Engineer: The target is PqqD, coenzyme PQQ synthesis protein D, from an unclassified Roseburia; the sequence may be one domain of it. Here is the chain: MNTTKNYQLRQAAGEYWLIRMDQQRFVYEKPIMLNEVGAMIWQQYMQGQTEKGIAALLQQTYGIDDQEAYQDVQQFIRQLREQGII
The binder is a 94-residue minibinder, and this is the starting template: MSLAEKVYEKLKNIIEKYGMKIIASTVEPGLVVVKAIKSSGMIVKILSPFEEDEDIDEEEVPFYVLTIDKNGKKEYFLKNVKELENLVKELAKQ

A model of the two together, with the target as the first chain:
């Protein structure tokens, strides 16, 4: 039985989309488009990585300054919480 | 033919019927996404998520449409293929 609504990250047509899915039926909710960095943060966060761990990965992958990367991750997660996604 | 392929076929036929060009697409179980462009330079992004269920008619899947042009962005939430065709027809006039 699956009564929990969730968001799934899908890569499609050159972009990333967070799509809310009801596993028993489709729910009409606005999809959320993410850039590559946002998609990476989402994937890592859903895998249980800490915000600091994700920031380190962003620095390693994209060369983003430590302070900027941590701020970006924190802001992204805050936005998801404010929207009720997490 | 899968539901996703049927949905894509409907979408492609509508887009091309009204003179738009598909520049990227993804067709997979439960999701069809198309990015198309008009000669005016307007970008039209169309996303259709649906459950893979034999009871679902490809004419009755929903669409999210985002248009981007020099005047900004517009969003549309459509319930079926007929509403999508009506929108694409209207966009083609602009």
Where on the target does it sit?

Analyst: On a face built from strands and loops. The strands offer Arg10, Ala12, Glu15, Trp17, Ile19, Arg20 and Met33; the loops offer Ala13, Met21, Asp22, Gln23, Arg25, Tyr28, Lys30 and Pro31. It is a greasy patch ringed by charge. Structures and outcomes alike are computed, taken from a model's scoring of the interface, and none is measured.

Engineer: Which binder residues meet that face at the start?

Analyst: Mostly strand residues. Ala24, Thr26 and Val33 cover target Ala12 and Ala13, with Val33 also reaching Trp17. Leu31, Leu47 and Pro49 lie against target Ile19. Three charged pairs frame them: binder Glu28 with target Arg10, Lys45 with Glu15, and Glu75 with Lys30. Binder Pro62 rests on target Tyr28, Tyr64 on Trp17 and Pro31, and Phe77 on Lys30.

Engineer: The first trial is K35L + L47N, on strands 2 and 3. Is it predicted to be deleterious to binding of the target?

Analyst: Yes, strongly deleterious by prediction. In the template, Lys35 only grazes target Ala13 and Glu15, while Leu47 nestles against Trp17, Ile19 and Pro31. The variant has no reliably modelled placement, so its new contacts cannot be read. Polar Asn47 is probably a poor match for that greasy patch, but the pair is not separated. The template stays.

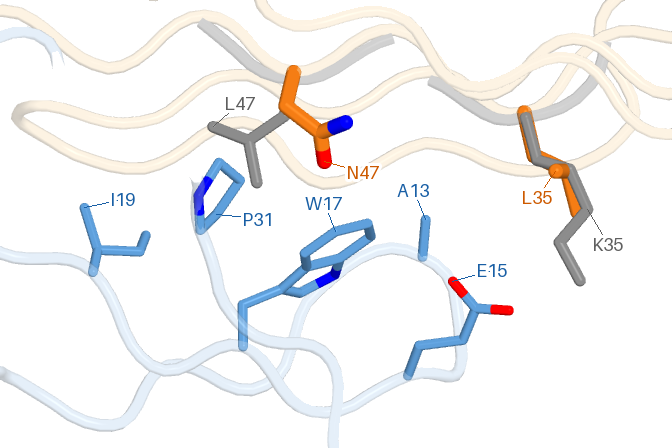
Close-up of L47N and K35L laid onto the earlier design's pose, with old side chains gray, new ones orange, and target Ala13, Glu15, Trp17, Ile19 and Pro31 blue. The close-ups each come from a single predicted structure, whose polar contacts are dashed; only those that persist from model to model count as bonds in the text.

Engineer: Next, E51D + P62Q, both in loops. Does the variant weaken or strengthen the predicted association with the target?

Analyst: It does neither; the prediction is about level. Glu51 sits loosely near target Gln23, and Asp51 has no lasting contact. Pro62 lies on target Tyr28; Gln62 keeps that contact and adds Arg25. Keeping the Tyr28 contact may be why little changes. The template is unchanged.

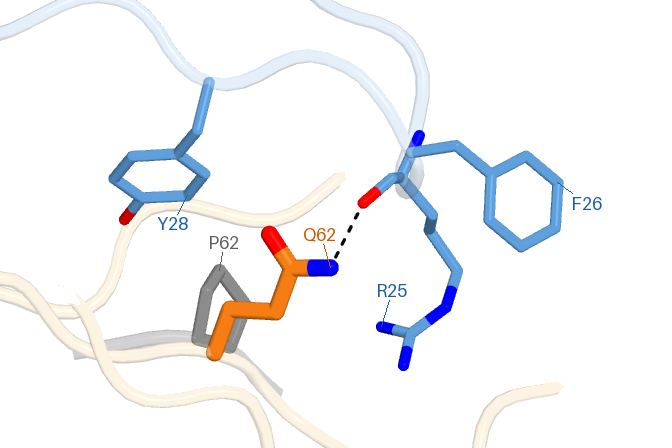
Close-up of P62Q beside target Arg25, Phe26 and Tyr28.

Engineer: Now E28R + F77M, on the two edge positions in strands 1 and 5. Would you expect it to loosen the binder's hold on the target?

Analyst: Yes, the predicted hold loosens by a large margin. Glu28 forms a salt bridge with target Arg10, and Phe77 lies over Lys30. Again the model cannot place the variant dependably, so there are no new contacts to trust. Arg28 would bring positive charge towards positive Arg10, a likely source of repulsion, though the share owed to Met77 is unknown. The template stays.

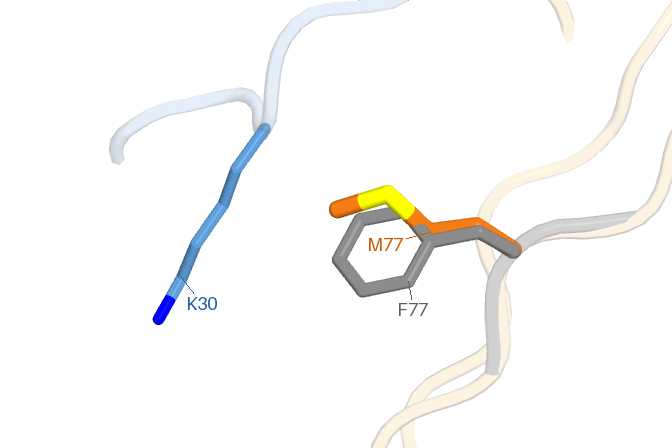
Close-up of F77M laid onto the earlier design's pose, with target Lys30.

Engineer: Trial four is A4S + P49K, one in helix 1 and one in strand 3. Is the variant predicted to bind more tightly or more loosely than the template?

Analyst: More tightly, by prediction. Residue 4 has no lasting contact with the target as either alanine or serine. Pro49 touches target Ile19; Lys49 covers Ile19 and Met21. Lysine's longer chain plausibly gives it that extra reach, but the pair is never split, so credit stays shared. Ser4 and Lys49 both enter the template.

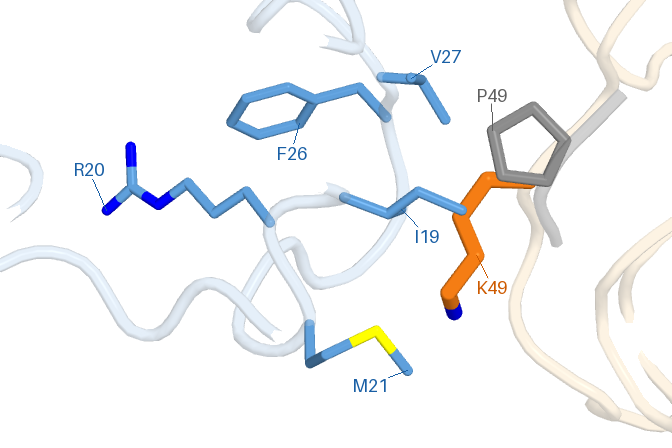
Close-up of P49K with target Ile19, Arg20, Met21, Phe26 and Val27.

Engineer: On that new template, T26S + K49M. Is this predicted to be deleterious to binding?

Analyst: No, it is predicted neutral. Thr26 rests on target Ala12 and its side chain hydrogen-bonds to the backbone of Ala13. Ser26 keeps the first contact and loses the second. Lys49 spans Ile19 and Met21, whereas Met49 meets Ile19 and Phe26. Binder Leu47 also loses Ile19. The contacts do not show why these losses leave the prediction level. The template keeps Thr26 and Lys49.

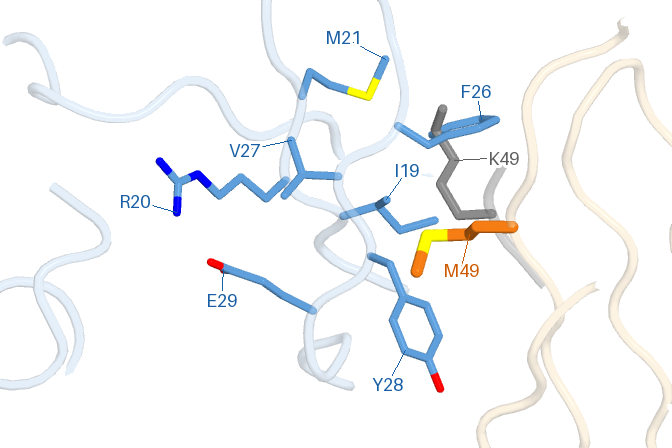
Close-up of K49M with target Ile19, Arg20, Met21, Phe26, Val27, Tyr28 and Glu29.

Engineer: A24P + E75Q, then, on strands 1 and 5. Does it weaken or strengthen the predicted association?

Analyst: It weakens it, by prediction. Ala24 sits on target Ala13; Pro24 loses that contact. Glu75 has a salt bridge with target Lys30, while Gln75 merely skims Met33. Nearby, Ser25 and Lys45 pick up hydrogen bonds to the backbone of Ala13, and Ser25 also rests on that residue. Against that, Thr26 loses its contacts with Ala12 and Ala13, and Val33 loses Ala13. Uncharged Gln75 cannot replace the salt bridge, which may be part of the cost. The template stands.

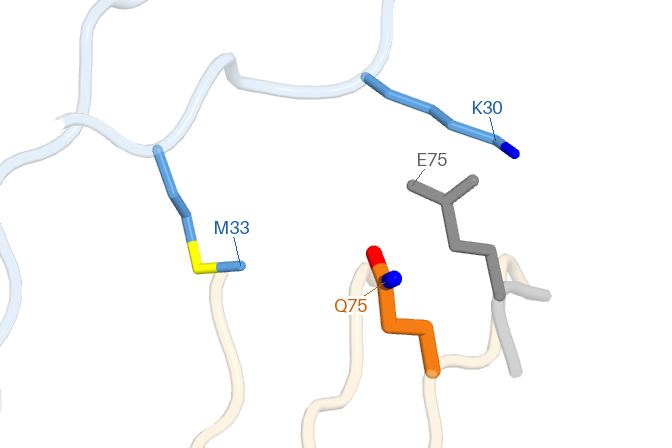
Close-up of E75Q with target Lys30 and Met33.

Engineer: K35R + E75K changes strands 2 and 5. Would you expect a looser hold?

Analyst: Yes, much looser by prediction. In this template Lys35 forms a salt bridge with target Glu15, and Arg35 retains it. Glu75 pairs with target Lys30, but Lys75 sets like charge beside it. Leu47 also loses Ile19. Repulsion at Lys30 is a reasonable suspect, without proof that Arg35 is harmless. Neither replacement is kept.

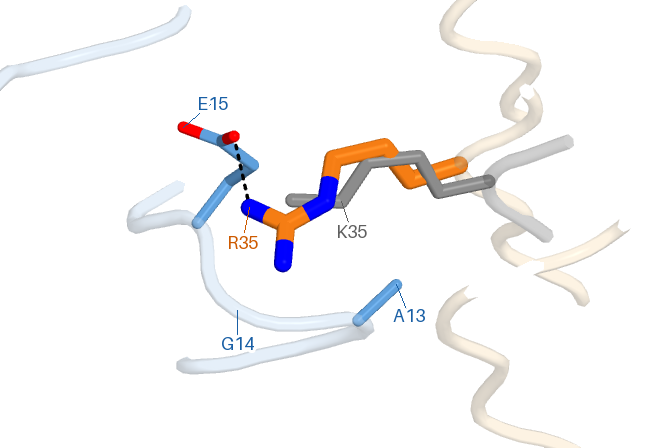
Close-up of K35R with target Ala13, Gly14 and Glu15.

Engineer: What about K49S + E75M? Is it predicted to bind more tightly or more loosely than the template?

Analyst: More loosely, by prediction. Lys49 covers target Ile19 and Met21; Ser49 hardly reaches Ile19. Met75 still lies against target Lys30 but has no charge to pair with it. Serine's short chain and methionine's missing charge may both contribute, in unknown shares. The template remains as it was.

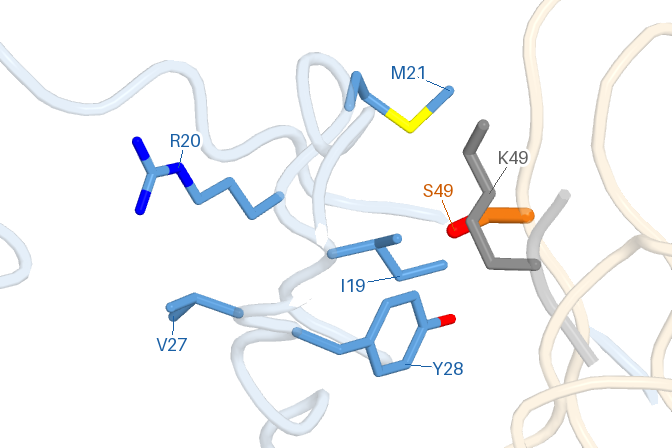
Close-up of K49S with target Ile19, Arg20, Met21, Val27 and Tyr28.

Engineer: T26A + L31I, on neighbouring strands. Is it predicted deleterious?

Analyst: Yes, deleterious by prediction. Ala26 still meets target Ala12 but loses Thr26's hydrogen bond to the backbone of Ala13. Ile31 keeps Leu31's contact with Ile19 and adds Met21. The lost hydrogen bond is not a sufficient explanation, since T26S + K49M loses it too and is predicted level. The contacts leave the cause open, and the template is retained.

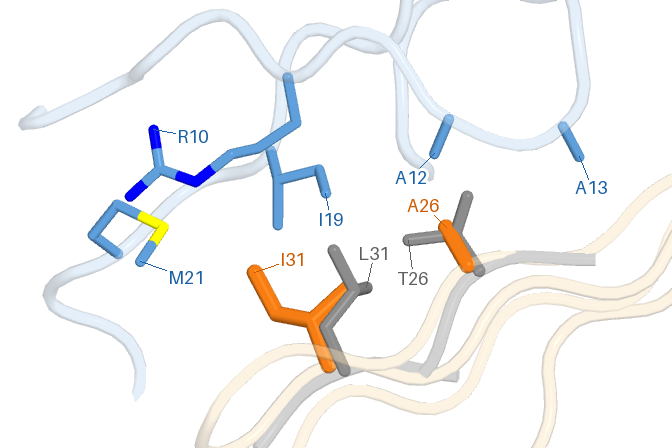
Close-up of L31I and T26A with target Arg10, Ala12, Ala13, Ile19 and Met21.

Engineer: K35L returns, now as K35L + I56T, with position 56 in a loop. Does it weaken or strengthen the predicted association?

Analyst: It weakens it, by prediction. Lys35 gives up its salt bridge with target Glu15, and Leu35 just brushes Ala13. Ile56 starts with a faint contact to Arg25; Thr56 has none that lasts. Leucine has no charge to offer Glu15, which probably matters, though I56T cannot be excluded. The template holds.

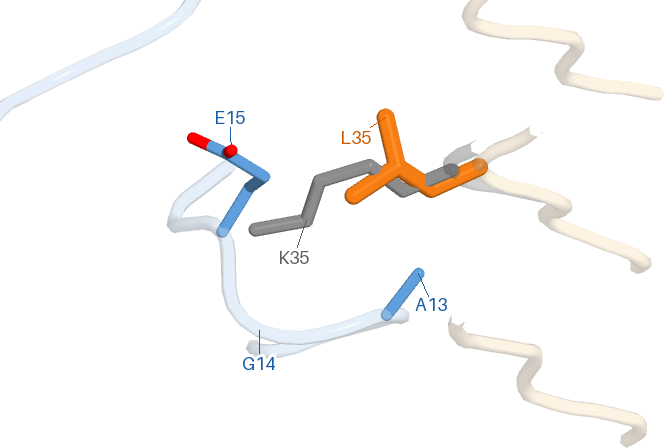
Close-up of K35L with target Ala13, Gly14 and Glu15.

Engineer: E51W + E75D pairs a loop residue with one in strand 5. Would you expect it to loosen the hold?

Analyst: No, the predicted hold is about unchanged. Glu51 hovers near target Gln23 and Arg25, while Trp51 settles against Arg25. Asp75 preserves the salt bridge with target Lys30. Keeping the negative charge there may help explain the level result. The template is not updated.

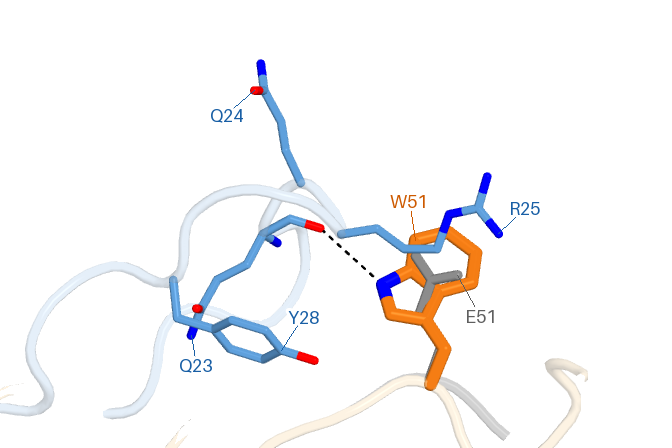
Close-up of E51W with target Gln23, Gln24, Arg25 and Tyr28.

Engineer: D53R + P62I lies entirely in loops. Is the prediction tighter or looser than the template?

Analyst: Neither; it is predicted to bind about as well. Asp53 has a salt bridge with target Arg25, and Arg53 has no lasting contact. Pro62 lacks a stable contact in this template, whereas Ile62 rests on target Tyr28. That greasy contact may offset the lost charge pair. The template carries on unchanged.

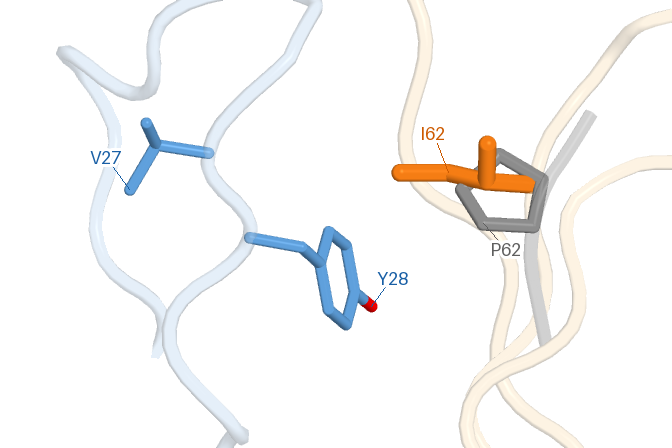
Close-up of P62I with target Val27 and Tyr28.

Engineer: K35A + K49M replaces two lysines. Is it predicted deleterious?

Analyst: Yes, it is predicted deleterious. Ala35 loses the salt bridge with target Glu15 and only skirts Ala13. Met49 keeps Ile19 but exchanges Met21 for Gln23, and Leu47 loses Ile19. Alanine's lack of charge is a likely contributor, but K49M is present too. Both lysines stay in the template.

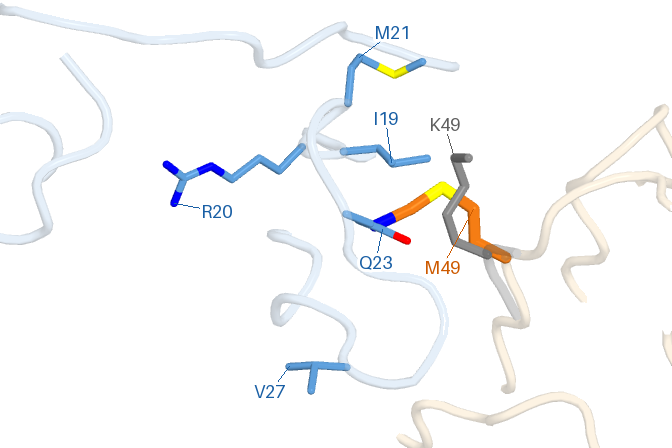
Close-up of K49M with target Ile19, Arg20, Met21, Gln23 and Val27.

Engineer: K45Y + E51L is next, in strand 3 and the loop after it. Does it weaken or strengthen the predicted association?

Analyst: It strengthens it, by prediction. Lys45 has a salt bridge with target Glu15 and touches Met33. Tyr45 hydrogen-bonds to Glu15 and lies against Glu15, Trp17 and Met33. Glu51 is only loosely placed near Gln23 and Arg25; Leu51 forms a backbone-to-backbone hydrogen bond with Arg25. Pro62 gains Phe26, while Leu47 loses Ile19 and Tyr64 loses Trp17. Tyrosine, both aromatic and polar, plausibly suits Trp17 beside Glu15, but the two replacements are not separated. Tyr45 and Leu51 join the template.

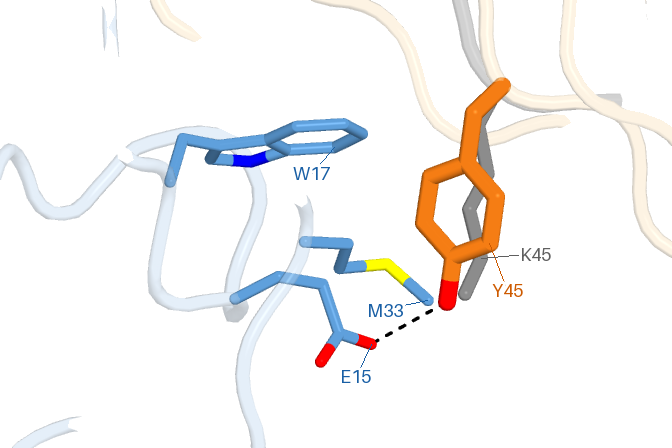
Close-up of K45Y with target Glu15, Trp17 and Met33.

Engineer: From there, F50W + F77V. Would you expect it to loosen the hold?

Analyst: No, the predicted hold tightens. Phe50 has slight contact with target Arg25 and Phe26, and Trp50 has none that persists. Phe77 lies on target Lys30, while the smaller Val77 meets Tyr28 instead. Elsewhere Leu47 regains Ile19 and Leu51 reaches Asp22 and Gln23, though Pro62 loses Phe26. Those gains may help, but nothing shows which replacement brings them. Trp50 and Val77 are both carried forward.

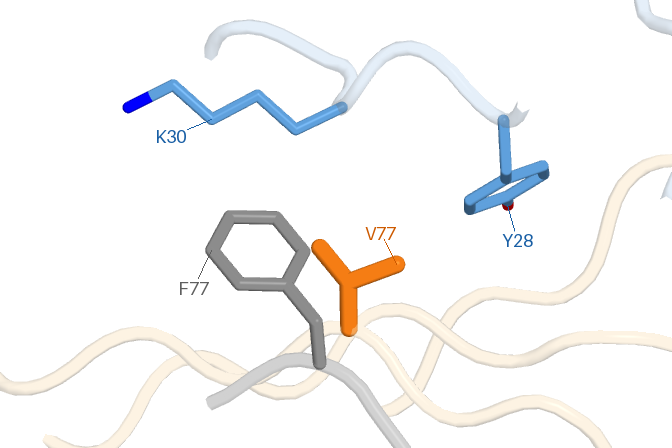
Close-up of F77V with target Tyr28 and Lys30.

Engineer: K49M + I56E, on that template: is it predicted to bind more tightly or more loosely?

Analyst: More loosely, by prediction. Lys49 now spans target Ile19, Met21 and Gln23, and Met49 keeps only Ile19. Ile56 rests on Arg25; Glu56 finds no lasting contact despite its opposite charge. Leu47 loses Ile19, Glu60 loses its salt bridge with Arg25, and Tyr64 loses Trp17. This broad loss of contact fits the weaker prediction without assigning blame. The template is kept.

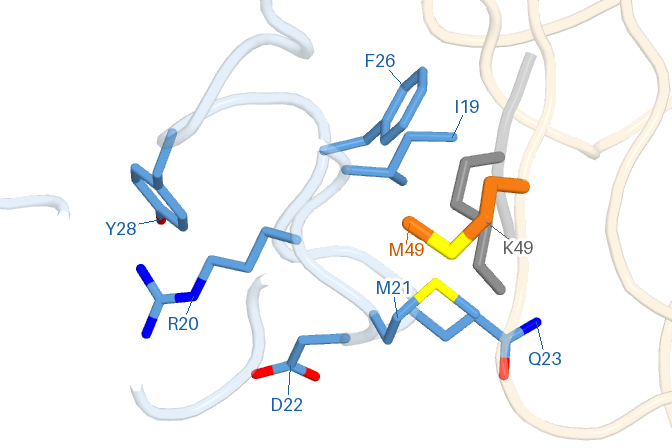
Close-up of K49M with target Ile19, Arg20, Met21, Asp22, Gln23, Phe26 and Tyr28.

Engineer: K35A comes back with a loop partner, K35A + D55W. Is it predicted deleterious?

Analyst: Yes, deleterious by prediction. Ala35 again drops the salt bridge with target Glu15 and barely meets Ala13. Asp55 has only a marginal contact with Arg25, and Trp55 has no stable one. Ile56 also comes away from Arg25. The missing positive charge at 35 is again a likely factor, alongside an unresolved effect of Trp55. The template stays.

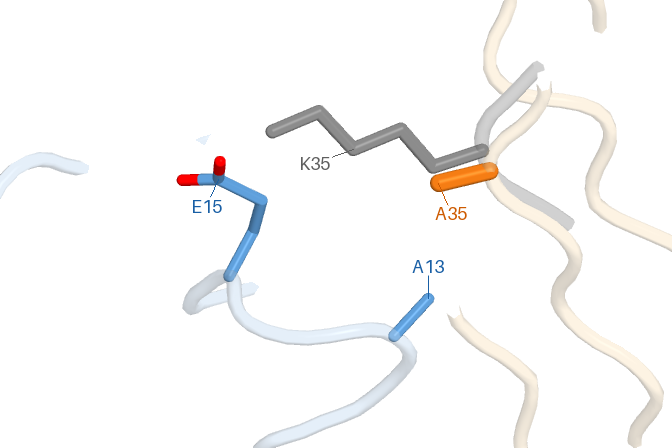
Close-up of K35A with target Ala13 and Glu15.

Engineer: And E60F + I68K, in a loop and strand 4? Does it weaken or strengthen the predicted association?

Analyst: Neither; the prediction is about level. Glu60 has a salt bridge with target Arg25, and Phe60 has no lasting contact. Residue 68 stays at the margin of Met33 as isoleucine or lysine. The Glu60 salt bridge may therefore count for little in the prediction. The template does not change.

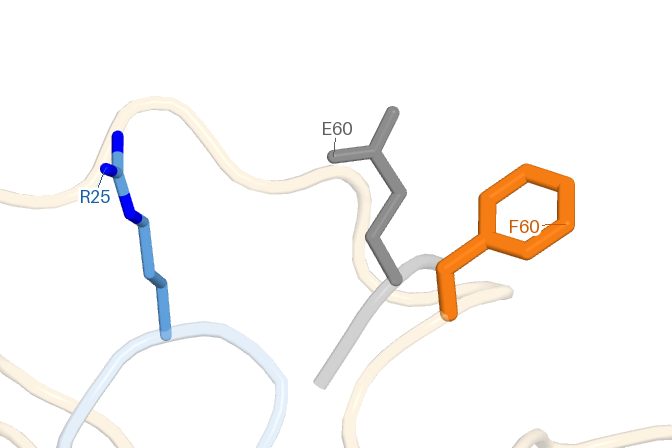
Close-up of E60F with target Arg25.

Engineer: Which design ends up as the overall best?

Analyst: The template from F50W + F77V. It carries A4S, P49K, K45Y, E51L, F50W and F77V, and is predicted to bind far better than the start, with a confidently modelled interface. Its sequence is: MSLSEKVYEKLKNIIEKYGMKIIASTVEPGLVVVKAIKSSGMIVYILSKWLEDEDIDEEEVPFYVLTIDKNGKKEYVLKNVKELENLVKELAKQ

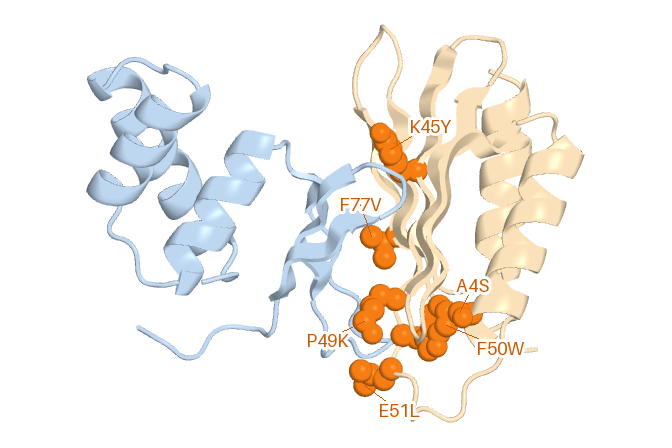
The whole final complex, with the target pale blue, the binder pale orange, and side chains that differ from the start shown as orange spheres.

Engineer: What, then, does this target want from a binder?

Analyst: The predictions favor a greasy centre with matched charges around it. Leu31 and Leu47 cover target Ile19, and Leu47 also meets Trp17 and Pro31; a polar residue at 47 looks risky, though L47N is tried only alongside K35L. At 45, tyrosine is favored beside Glu15, Trp17 and Met33. At 49, a long lysine is favored: serine appears in a weaker pair, and methionine in one level pair and two weaker ones.

Engineer: And the charges?

Analyst: Keep a positive residue at 35 for target Glu15; every pair with leucine or alanine there is predicted weaker. Arginine keeps the bridge, but its only trial includes E75K, so it remains unresolved. Keep a negative residue at 75 for Lys30: aspartate sits in a level pair, while glutamine, methionine and especially lysine sit in weaker ones. Glu28 suits Arg10, and arginine there is best avoided, with the caveat that F77M accompanies it.

Engineer: Where is there freedom, and where is caution due?

Analyst: Small Ala24, Thr26 and Val33 fit against target Ala12 and Ala13; proline at 24 is a risk, while the evidence on Thr26 is mixed. Loop positions 51, 53, 60 and 62 tolerate several side chains in the predictions. Position 56 deserves more care: Ile56 rests on Arg25, and both pairs that replace it are predicted weaker. Val77 belongs to a favored pair, but its own share is unknown.